Mutations in an antibody Fv modelled against a KTSC domain-containing protein

The target is a KTSC domain-containing protein from Senegalimassilia anaerobia.

Target sequence: MVETPQSSQIESAGHKDNILHVLFRSGALYAYYGVPKPLFIDLINDSSPKGYLSKHIEKSYPYKRLY

Starting Fv, numbered sequentially along its heavy (H:) and light (L:) chains: VH: QVQLQESGPGLVKPSETLSLTCTVSGGSSSSDFYIWGWIRQPPGKGLEWIGSIIDGVSIIYNPSLKSRVTISVDTSKNQFSLKMNSMTAADTAVYYCARSEPMEIGGVPLFLFNLFDYWGQGTLVTVSS VL: QSALTQPPSVSGAPGQRVAISCTGSSAKFLGSHSVHWYQQLPRTAPKLLIYGHNKRPSGVPDRFSGSQSGTSASLVITGLQPEDEADYFCQSRDSNSKRRVFGTGTKVTVL

Modelled complex:
């Protein structure tokens, strides 16, 4: 199944062991693999977290929708 | 139960520097990741964010206060500090520390962006001669 | 400019419904960031009431609910009770900066 990037805004996020988890307002939870912690801190700090995710994480790191 | 407590002087003279400390007590922390914030409230007025520290390394200030404010964390003492230079009567307020902790959502610990879910009791700081 | 505007006060009798609006100065302001709500009882610190626009922490009664759309967010209290008399603040983030912004505050009076 091809994972489709979510169109809704980010509700929350967490980072552990180079895995970034992102919960969207739609209720979808995604895992992004191999993401360094500095990118997670940049995501939290960006004025548009969804925009940051699309530009800097979705294009560079493999990911999977968990539910 | 984890509690936050502000400490410092209740009275500061004009032009002097305010120094406040926030201490966490009442529990053992298993998480290394926290987001700390300082917020103030002039008597009878609304809330103003002063600044935050993310994971002890990323410091963000309210641009209107940035030139006068320094915040820091001492993880060995579990303390979060505020210094504010050049105090005036307009800086009279209750000062709060706050901390954001991860919530378990979908089986994983997640942070809500820009959230302050735990607050100290607040300390009144009056700027007067 | 980057502001979250709330009505200064709302009132209702016990058992009634009240709604508190929180309006951003632009669609970009609330469209990118969730709104949180805090309750401040007299002479106490603010307490988290609603997070992520519509979620309740443990211990918050289900008569409190939140929603967010466009440049606006809303807190609704149904079955209004005397202990709900407090100040209520929305909070979010300025889309153009890292500034965390609290709403102007609403006093809820129970008649």
């Amino acid at each position: 199944m091809v994972e489709t990037p979510q169109s809704s805004q980010i509700e929350s996020a967490g980072h552990k062991d180079n895995i970034l988890h992102v919960l969207f307002r739609s209720g979808a939870l995604y895992a992004y693999y191999g993401v360094p912690k500095p990118l997670f801190i940049d995501l939290i700090n960006d004025s548009s977290p969804k925009g940051y995710l699309s530009k800097h994480i979705e294009k560079s790191y493999p990911y999977k929708r968990l539910y | 139960q984890v509690q936050l407590q502000e400490s410092g002087p209740g009275l500061v003279k004009p032009s002097e520097t305010l120094s406040l400390t926030c201490t966490v007590s009442g529990g053992s922390s298993s998480s290394d990741f926290y987001i700390w914030g300082w917020i103030r409230q002039p008597p009878g007025k609304g809330l103003e964010w002063i600044g935050s520290i993310i994971d002890g390394v990323s410091i963000i200030y309210n641009p209107s206060l940035k030139s006068r404010v320094t915040i820091s964390v001492d993880t060995s003492k579990n303390q979060f500090s505020l210094k504010m230079n050049s105090m005036t009567a307009a800086d009279t307020a209750v000062y709060y520390c706050a901390r954001s902790e991860p919530m378990e959502i979908g089986g994983v610990p997640l942070f809500l962006f820009n959230l302050f879910d735990y607050w100290g009791q607040g300390t009144l700081v009056t700027v007067s001669s | 400019q980057s502001a979250l505007t709330q009505p200064p006060s709302v009132s209702g009798a016990p058992g009634q419904r009240v709604a508190i609006s929180c309006t951003g100065s632009s669609a970009k302001f609330l469209g990118s960031h969730s709104v949180h709500w805090y309750q401040q009882l007299p002479r106490t610190a603010p307490k988290l009431l609603i997070y992520g626009h519509n979620k309740r922490p443990s211990g918050v009664p289900d008569r409190f609910s939140g929603s967010q759309s466009g440049t606006s967010a809303s807190l609704v209290i149904t079955g209004l009770q005397p202990e709900d008399e407090a100040d209520y603040f929305c909070q979010s983030r300025d889309s153009n900066s890292k500034r965390r912004v609290f709403g102007t505050g609403t006093k809820v009076t129970v008649l």

Every structure and binding outcome here comes from computation, and none from measurement.

Trial 1. We put arginine in place of H:Ile54, which rests on target Ile44 (target residues carry no prefix), and tryptophan in place of H:Gly106, which grazes Leu29 and Tyr67. Introduced into the template, our best design so far, these mutations produce a large loss in predicted binding. No reliable bound structure emerges. Charge against a hydrophobic surface or an oversized ring could be responsible, but we cannot separate them.

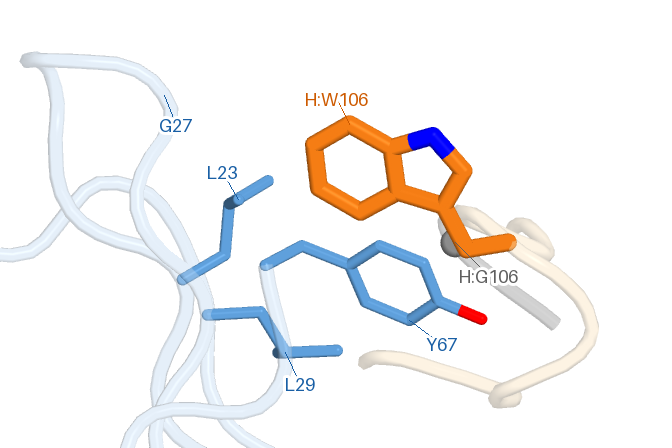
Tryptophan in place of H:Gly106 near Leu29 and Tyr67, with the old residue gray, the new one orange and target residues blue. Each close-up shows one of several predicted models, with close polar atoms joined by dashes; some don't hold up in repeat predictions, and the text doesn't count them.

Trial 2. We put leucine in place of H:Gly106, the CDR-H3 residue that just reaches Leu29 and Tyr67. In the model, this variant seems to bind much more strongly than the template. Leucine packs against both residues, probably burying hydrophobic strand surface that glycine leaves uncovered. This becomes the template.

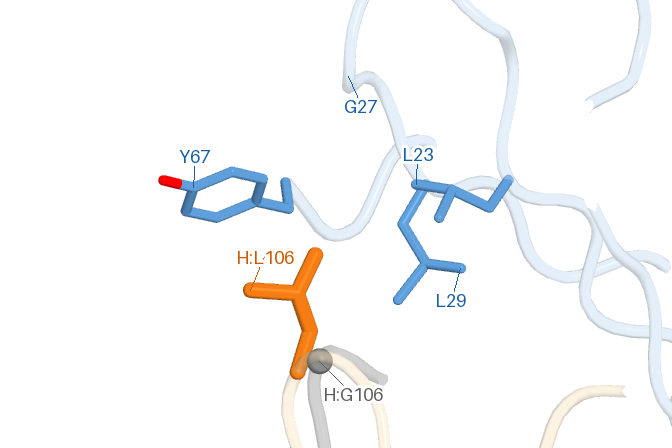
Leucine in place of H:Gly106, with Leu29 and Tyr67.

Trial 3. We put tyrosine in place of H:Phe113, which sits among Ile10, Ser12, Ala13, Leu43, Ile44 and Pro49. With this mutation, predicted affinity falls sharply. Tyrosine keeps only Ile44, and H:Leu110 loses Ser12. This largely nonpolar pocket probably cannot accommodate the added hydroxyl. We keep the template.

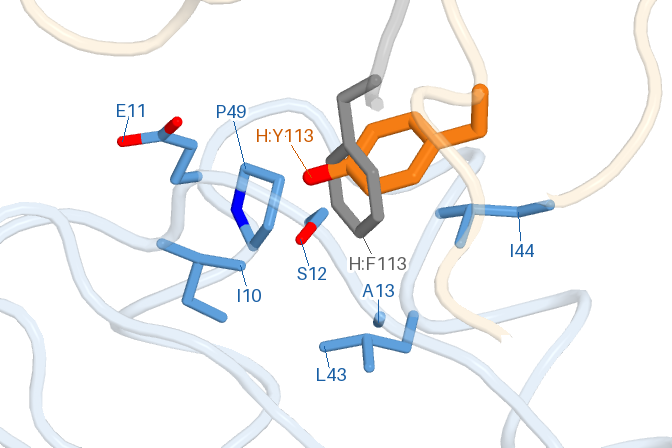
Tyrosine in place of H:Phe113, with Ile10, Leu43, Ile44 and Pro49.

Trial 4. We put leucine in place of H:Pro109, which skims Gly14, and glutamate in place of L:Gly52, which skims Glu11. Together they produce a loss in predicted binding. Leucine gains nothing, the glutamate lies against Glu11, and H:Leu110 and H:Phe113 lose hold of Ser12 and Leu43, respectively. Repulsion between like charges is plausible, though removing proline may also loosen the loop. Neither mutation is kept.

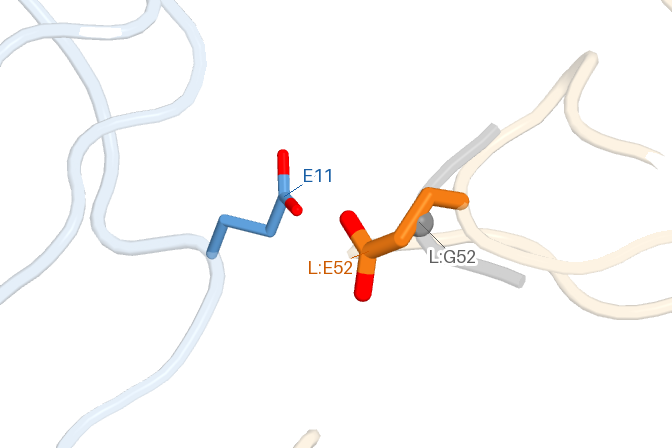
Glutamate in place of L:Gly52, with Glu11.

Trial 5. We put valine in place of H:Leu106, which covers Leu29 and Tyr67, and methionine in place of H:Leu110, which covers Ser12, Ala13, His21 and Leu23. This variant is predicted to bind far less strongly than the template. Valine misses Tyr67, methionine trades Leu23 for Val22, and H:Asp55 leaves Ile41. The intervening loop residues find Gly14 and Lys16, but that apparently cannot replace the lost hydrophobic packing. Either mutation could be responsible, and both leucines stay.

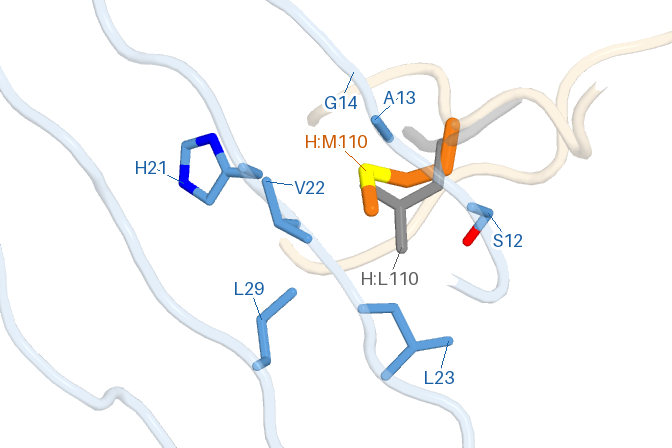
Methionine in place of H:Leu110, with Ser12, Ala13, His21, Val22 and Leu23.

Trial 6. We put asparagine in place of H:Phe33, which lies in CDR-H1 against the helix bearing Lys37, Phe40 and Ile44. With asparagine, the computed affinity falls. The new residue makes no lasting contact, presumably because a small polar amide suits this greasy helix face poorly. The template stands.

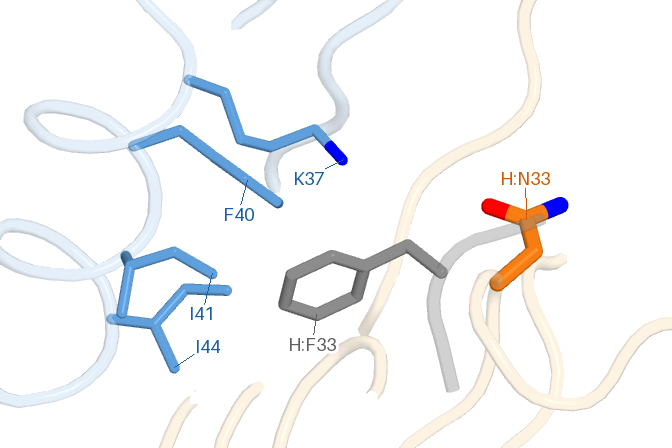
Asparagine in place of H:Phe33, with Lys37, Phe40 and Ile44.

Trial 7. We put arginine in place of H:Phe111, whose backbone hydrogen-bonds to that of Ala13, and glycine in place of L:Ser97, which brushes Ser47. The pair produces no net change in predicted binding. The backbone bond survives, which may explain the tolerance, and glycine remains peripheral. Arginine reaches Phe40 and the L:Gly31 backbone bonds to Arg25, while H:Phe33 loses Phe40 and Ile44, and L:Arg93 loses its bond to Asn45. We keep neither mutation.

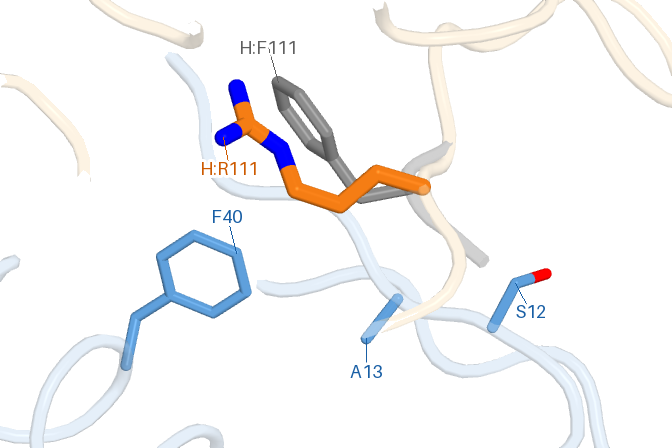
Arginine in place of H:Phe111, with Ala13 and Phe40.

Trial 8. We put glycine in place of L:Ser95, a CDR-L3 residue in glancing contact with Ser47. The modelled variant seems to bind about as strongly as the template. Glycine is just as marginal, suggesting that the serine side chain contributes little. The template is unchanged.

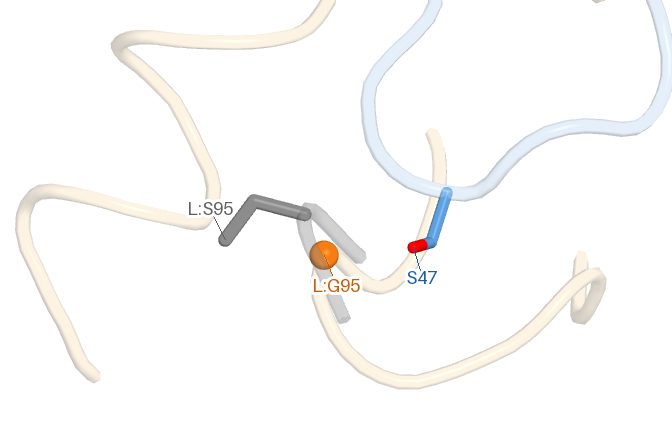
Glycine in place of L:Ser95, with Ser47.

Trial 9. We put threonine in place of the same L:Ser95, at the edge of Ser47. With threonine, predicted affinity stays about where it was. The added methyl finds no real packing, although elsewhere L:Lys55 meets Glu11. This position is probably too peripheral for small changes to matter, and serine stays.

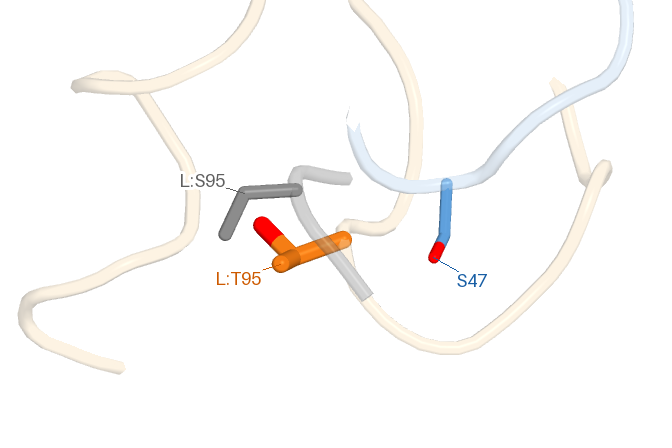
Threonine in place of L:Ser95, with Ser47.

Trial 10. We put valine in place of H:Leu112, which lies along Glu11 and Ser12. Introduced into the template, it produces a gain in predicted binding. Valine touches only Ser12 and H:Asp55 leaves Ile41, but H:Phe113 gains a backbone-to-backbone hydrogen bond with Glu11. Beta-branched residues favor extended backbones, so valine may help the loop pair with the target's strand. We carry it forward.

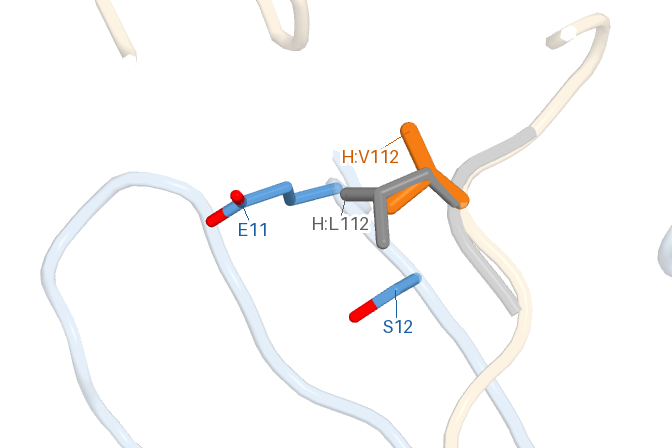
Valine in place of H:Leu112, with Glu11 and Ser12.

Trial 11. We put isoleucine in place of L:His53, which leans on Arg25, and glutamine in place of L:Lys98, which leans on Asn45. This variant is expected to bind about as strongly as the template. Both contacts persist, and glutamine adds a hydrogen bond to the Asn45 backbone. However, the bonds from L:His33 to the Ser47 backbone and from L:Ser34 to Arg25 disappear, perhaps cancelling the benefit. Neither mutation is adopted.

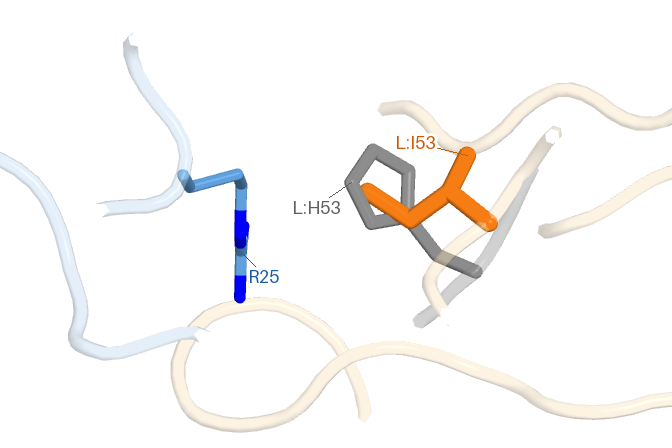
Isoleucine in place of L:His53, with Arg25.

Trial 12. We put glutamate in place of L:Ser32, which lightly touches Gln9, Arg25, Ser47 and Ser48. With glutamate, the computed affinity holds roughly steady. It hydrogen-bonds to Ser48, and H:Phe33 picks up Ile41. A bond at the rim may be worth little more than the bonds to water it replaces. We keep the template.

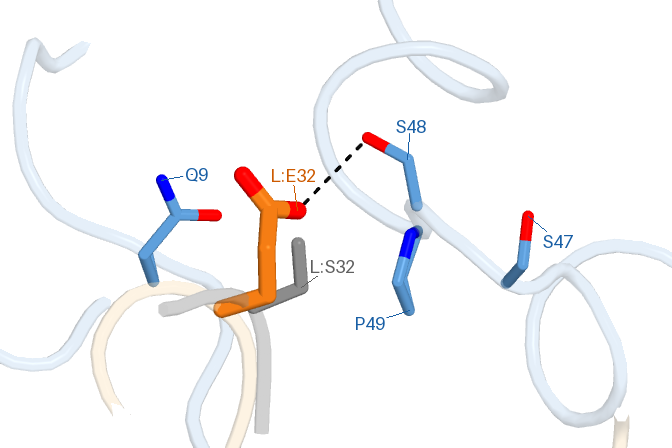
Glutamate in place of L:Ser32, with Gln9, Ser47 and Ser48.

Trial 13. We put histidine in place of H:Phe113, which fills the pocket between the Ile10 to Ala13 stretch and Leu43, Ile44 and Pro49, and bonds to the Glu11 backbone. The mutation produces a loss in predicted binding. Histidine keeps that bond and much of the packing, adding Glu11 but losing Ala13 and Leu43, while H:Phe33 and H:Asp55 reach Ile41. As with tyrosine, burying polar atoms here is probably costly. Histidine is dropped.

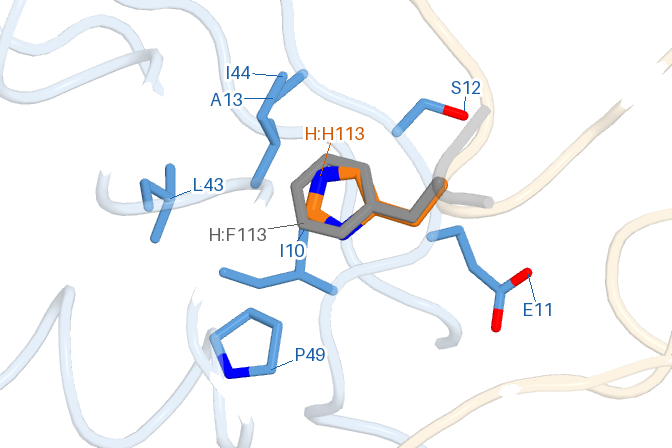
Histidine in place of H:Phe113, with Ile10, Glu11, Leu43, Ile44 and Pro49.

Trial 14. We put phenylalanine in place of L:Arg93, which hydrogen-bonds to the backbone of Ile44 and Asp46 and touches Asn45. In the model, this variant seems to bind about as strongly as the template. The ring rests on Ser47, whose backbone now bonds to L:Ser95. Arginine's bonds vanish, as do the contacts of L:Ser34 with Arg25 and L:Lys98 with Asn45. The contacts do not readily explain why this costs so little. Arginine stays.

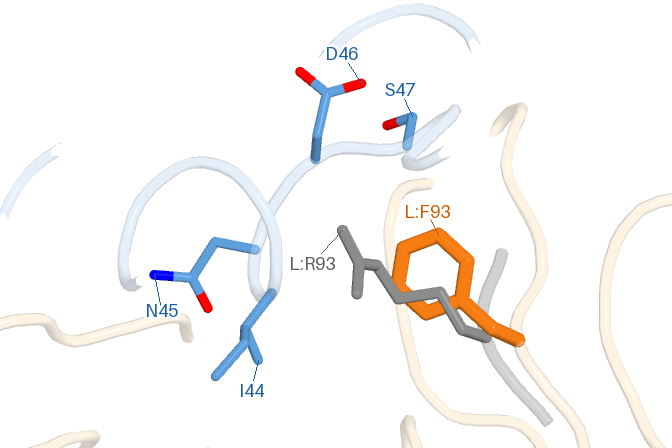
Phenylalanine in place of L:Arg93, with Ile44, Asn45, Asp46 and Ser47.

Trial 15. We put valine in place of H:Phe33, now against Lys37 and Phe40, and leucine in place of H:Phe113, in the pocket lined by Ile10, Leu43, Ile44 and Pro49. With these mutations, predicted affinity rises. Valine packs on Phe40 and Ile41, while leucine retains Ile10, Ser12, Pro49 and the Glu11 backbone bond. The H:Asp32 backbone now bonds to Lys37, and H:Phe111 reaches Phe40. Smaller nonpolar side chains may let the neighboring residues settle closer, though we cannot credit either mutation alone. Both are kept.

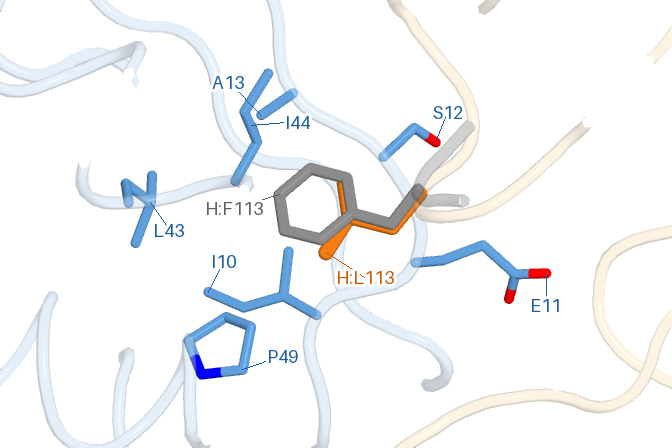
Leucine in place of H:Phe113, with Ile10, Glu11, Ser12 and Pro49.

This is the best design overall, with a confidently modelled interface and much stronger predicted binding than the start. It carries H:Val33, H:Leu106, H:Val112 and H:Leu113.

Final sequence: VH: QVQLQESGPGLVKPSETLSLTCTVSGGSSSSDVYIWGWIRQPPGKGLEWIGSIIDGVSIIYNPSLKSRVTISVDTSKNQFSLKMNSMTAADTAVYYCARSEPMEILGVPLFVLNLFDYWGQGTLVTVSS VL: QSALTQPPSVSGAPGQRVAISCTGSSAKFLGSHSVHWYQQLPRTAPKLLIYGHNKRPSGVPDRFSGSQSGTSASLVITGLQPEDEADYFCQSRDSNSKRRVFGTGTKVTVL

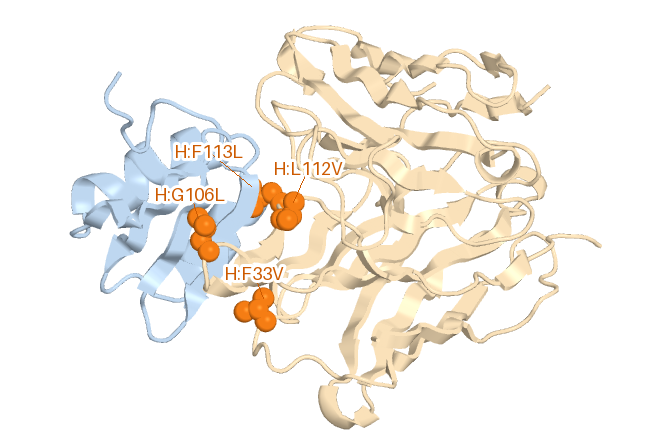
The whole final complex, with the target pale blue, the binder pale orange and the side chains that differ from the start as orange spheres.

So what does this target want? The predictions favor a hydrophobic CDR-H3 whose backbone pairs with Ala13 and Glu11 through H:111 and H:113, with valine between them at H:112. They favor leucine at H:106, long enough to cover both Leu29 and Tyr67, and a nonpolar side chain at H:113, against Ile10 and Pro49, which need not be aromatic. H:Ile105 and H:Leu110 complete the packing around Leu23.

On the helix, the favored design presents nonpolar H:Val33 and H:Ile54 to Phe40, Ile41 and Ile44, flanked by a salt bridge from H:Asp55 to Lys37 and a hydrogen bond from H:Ser58 to Asn45. The light chain supplies mostly polar contacts around Arg25 and Asn45, where the mutations tried bring no predicted gain.

The predictions argue against polar groups at H:113 and H:33. Less certainly, since these mutations come only in pairs, they discourage an acid beside Glu11, arginine at H:54, tryptophan or valine at H:106, and replacing H:Pro109 or H:Leu110.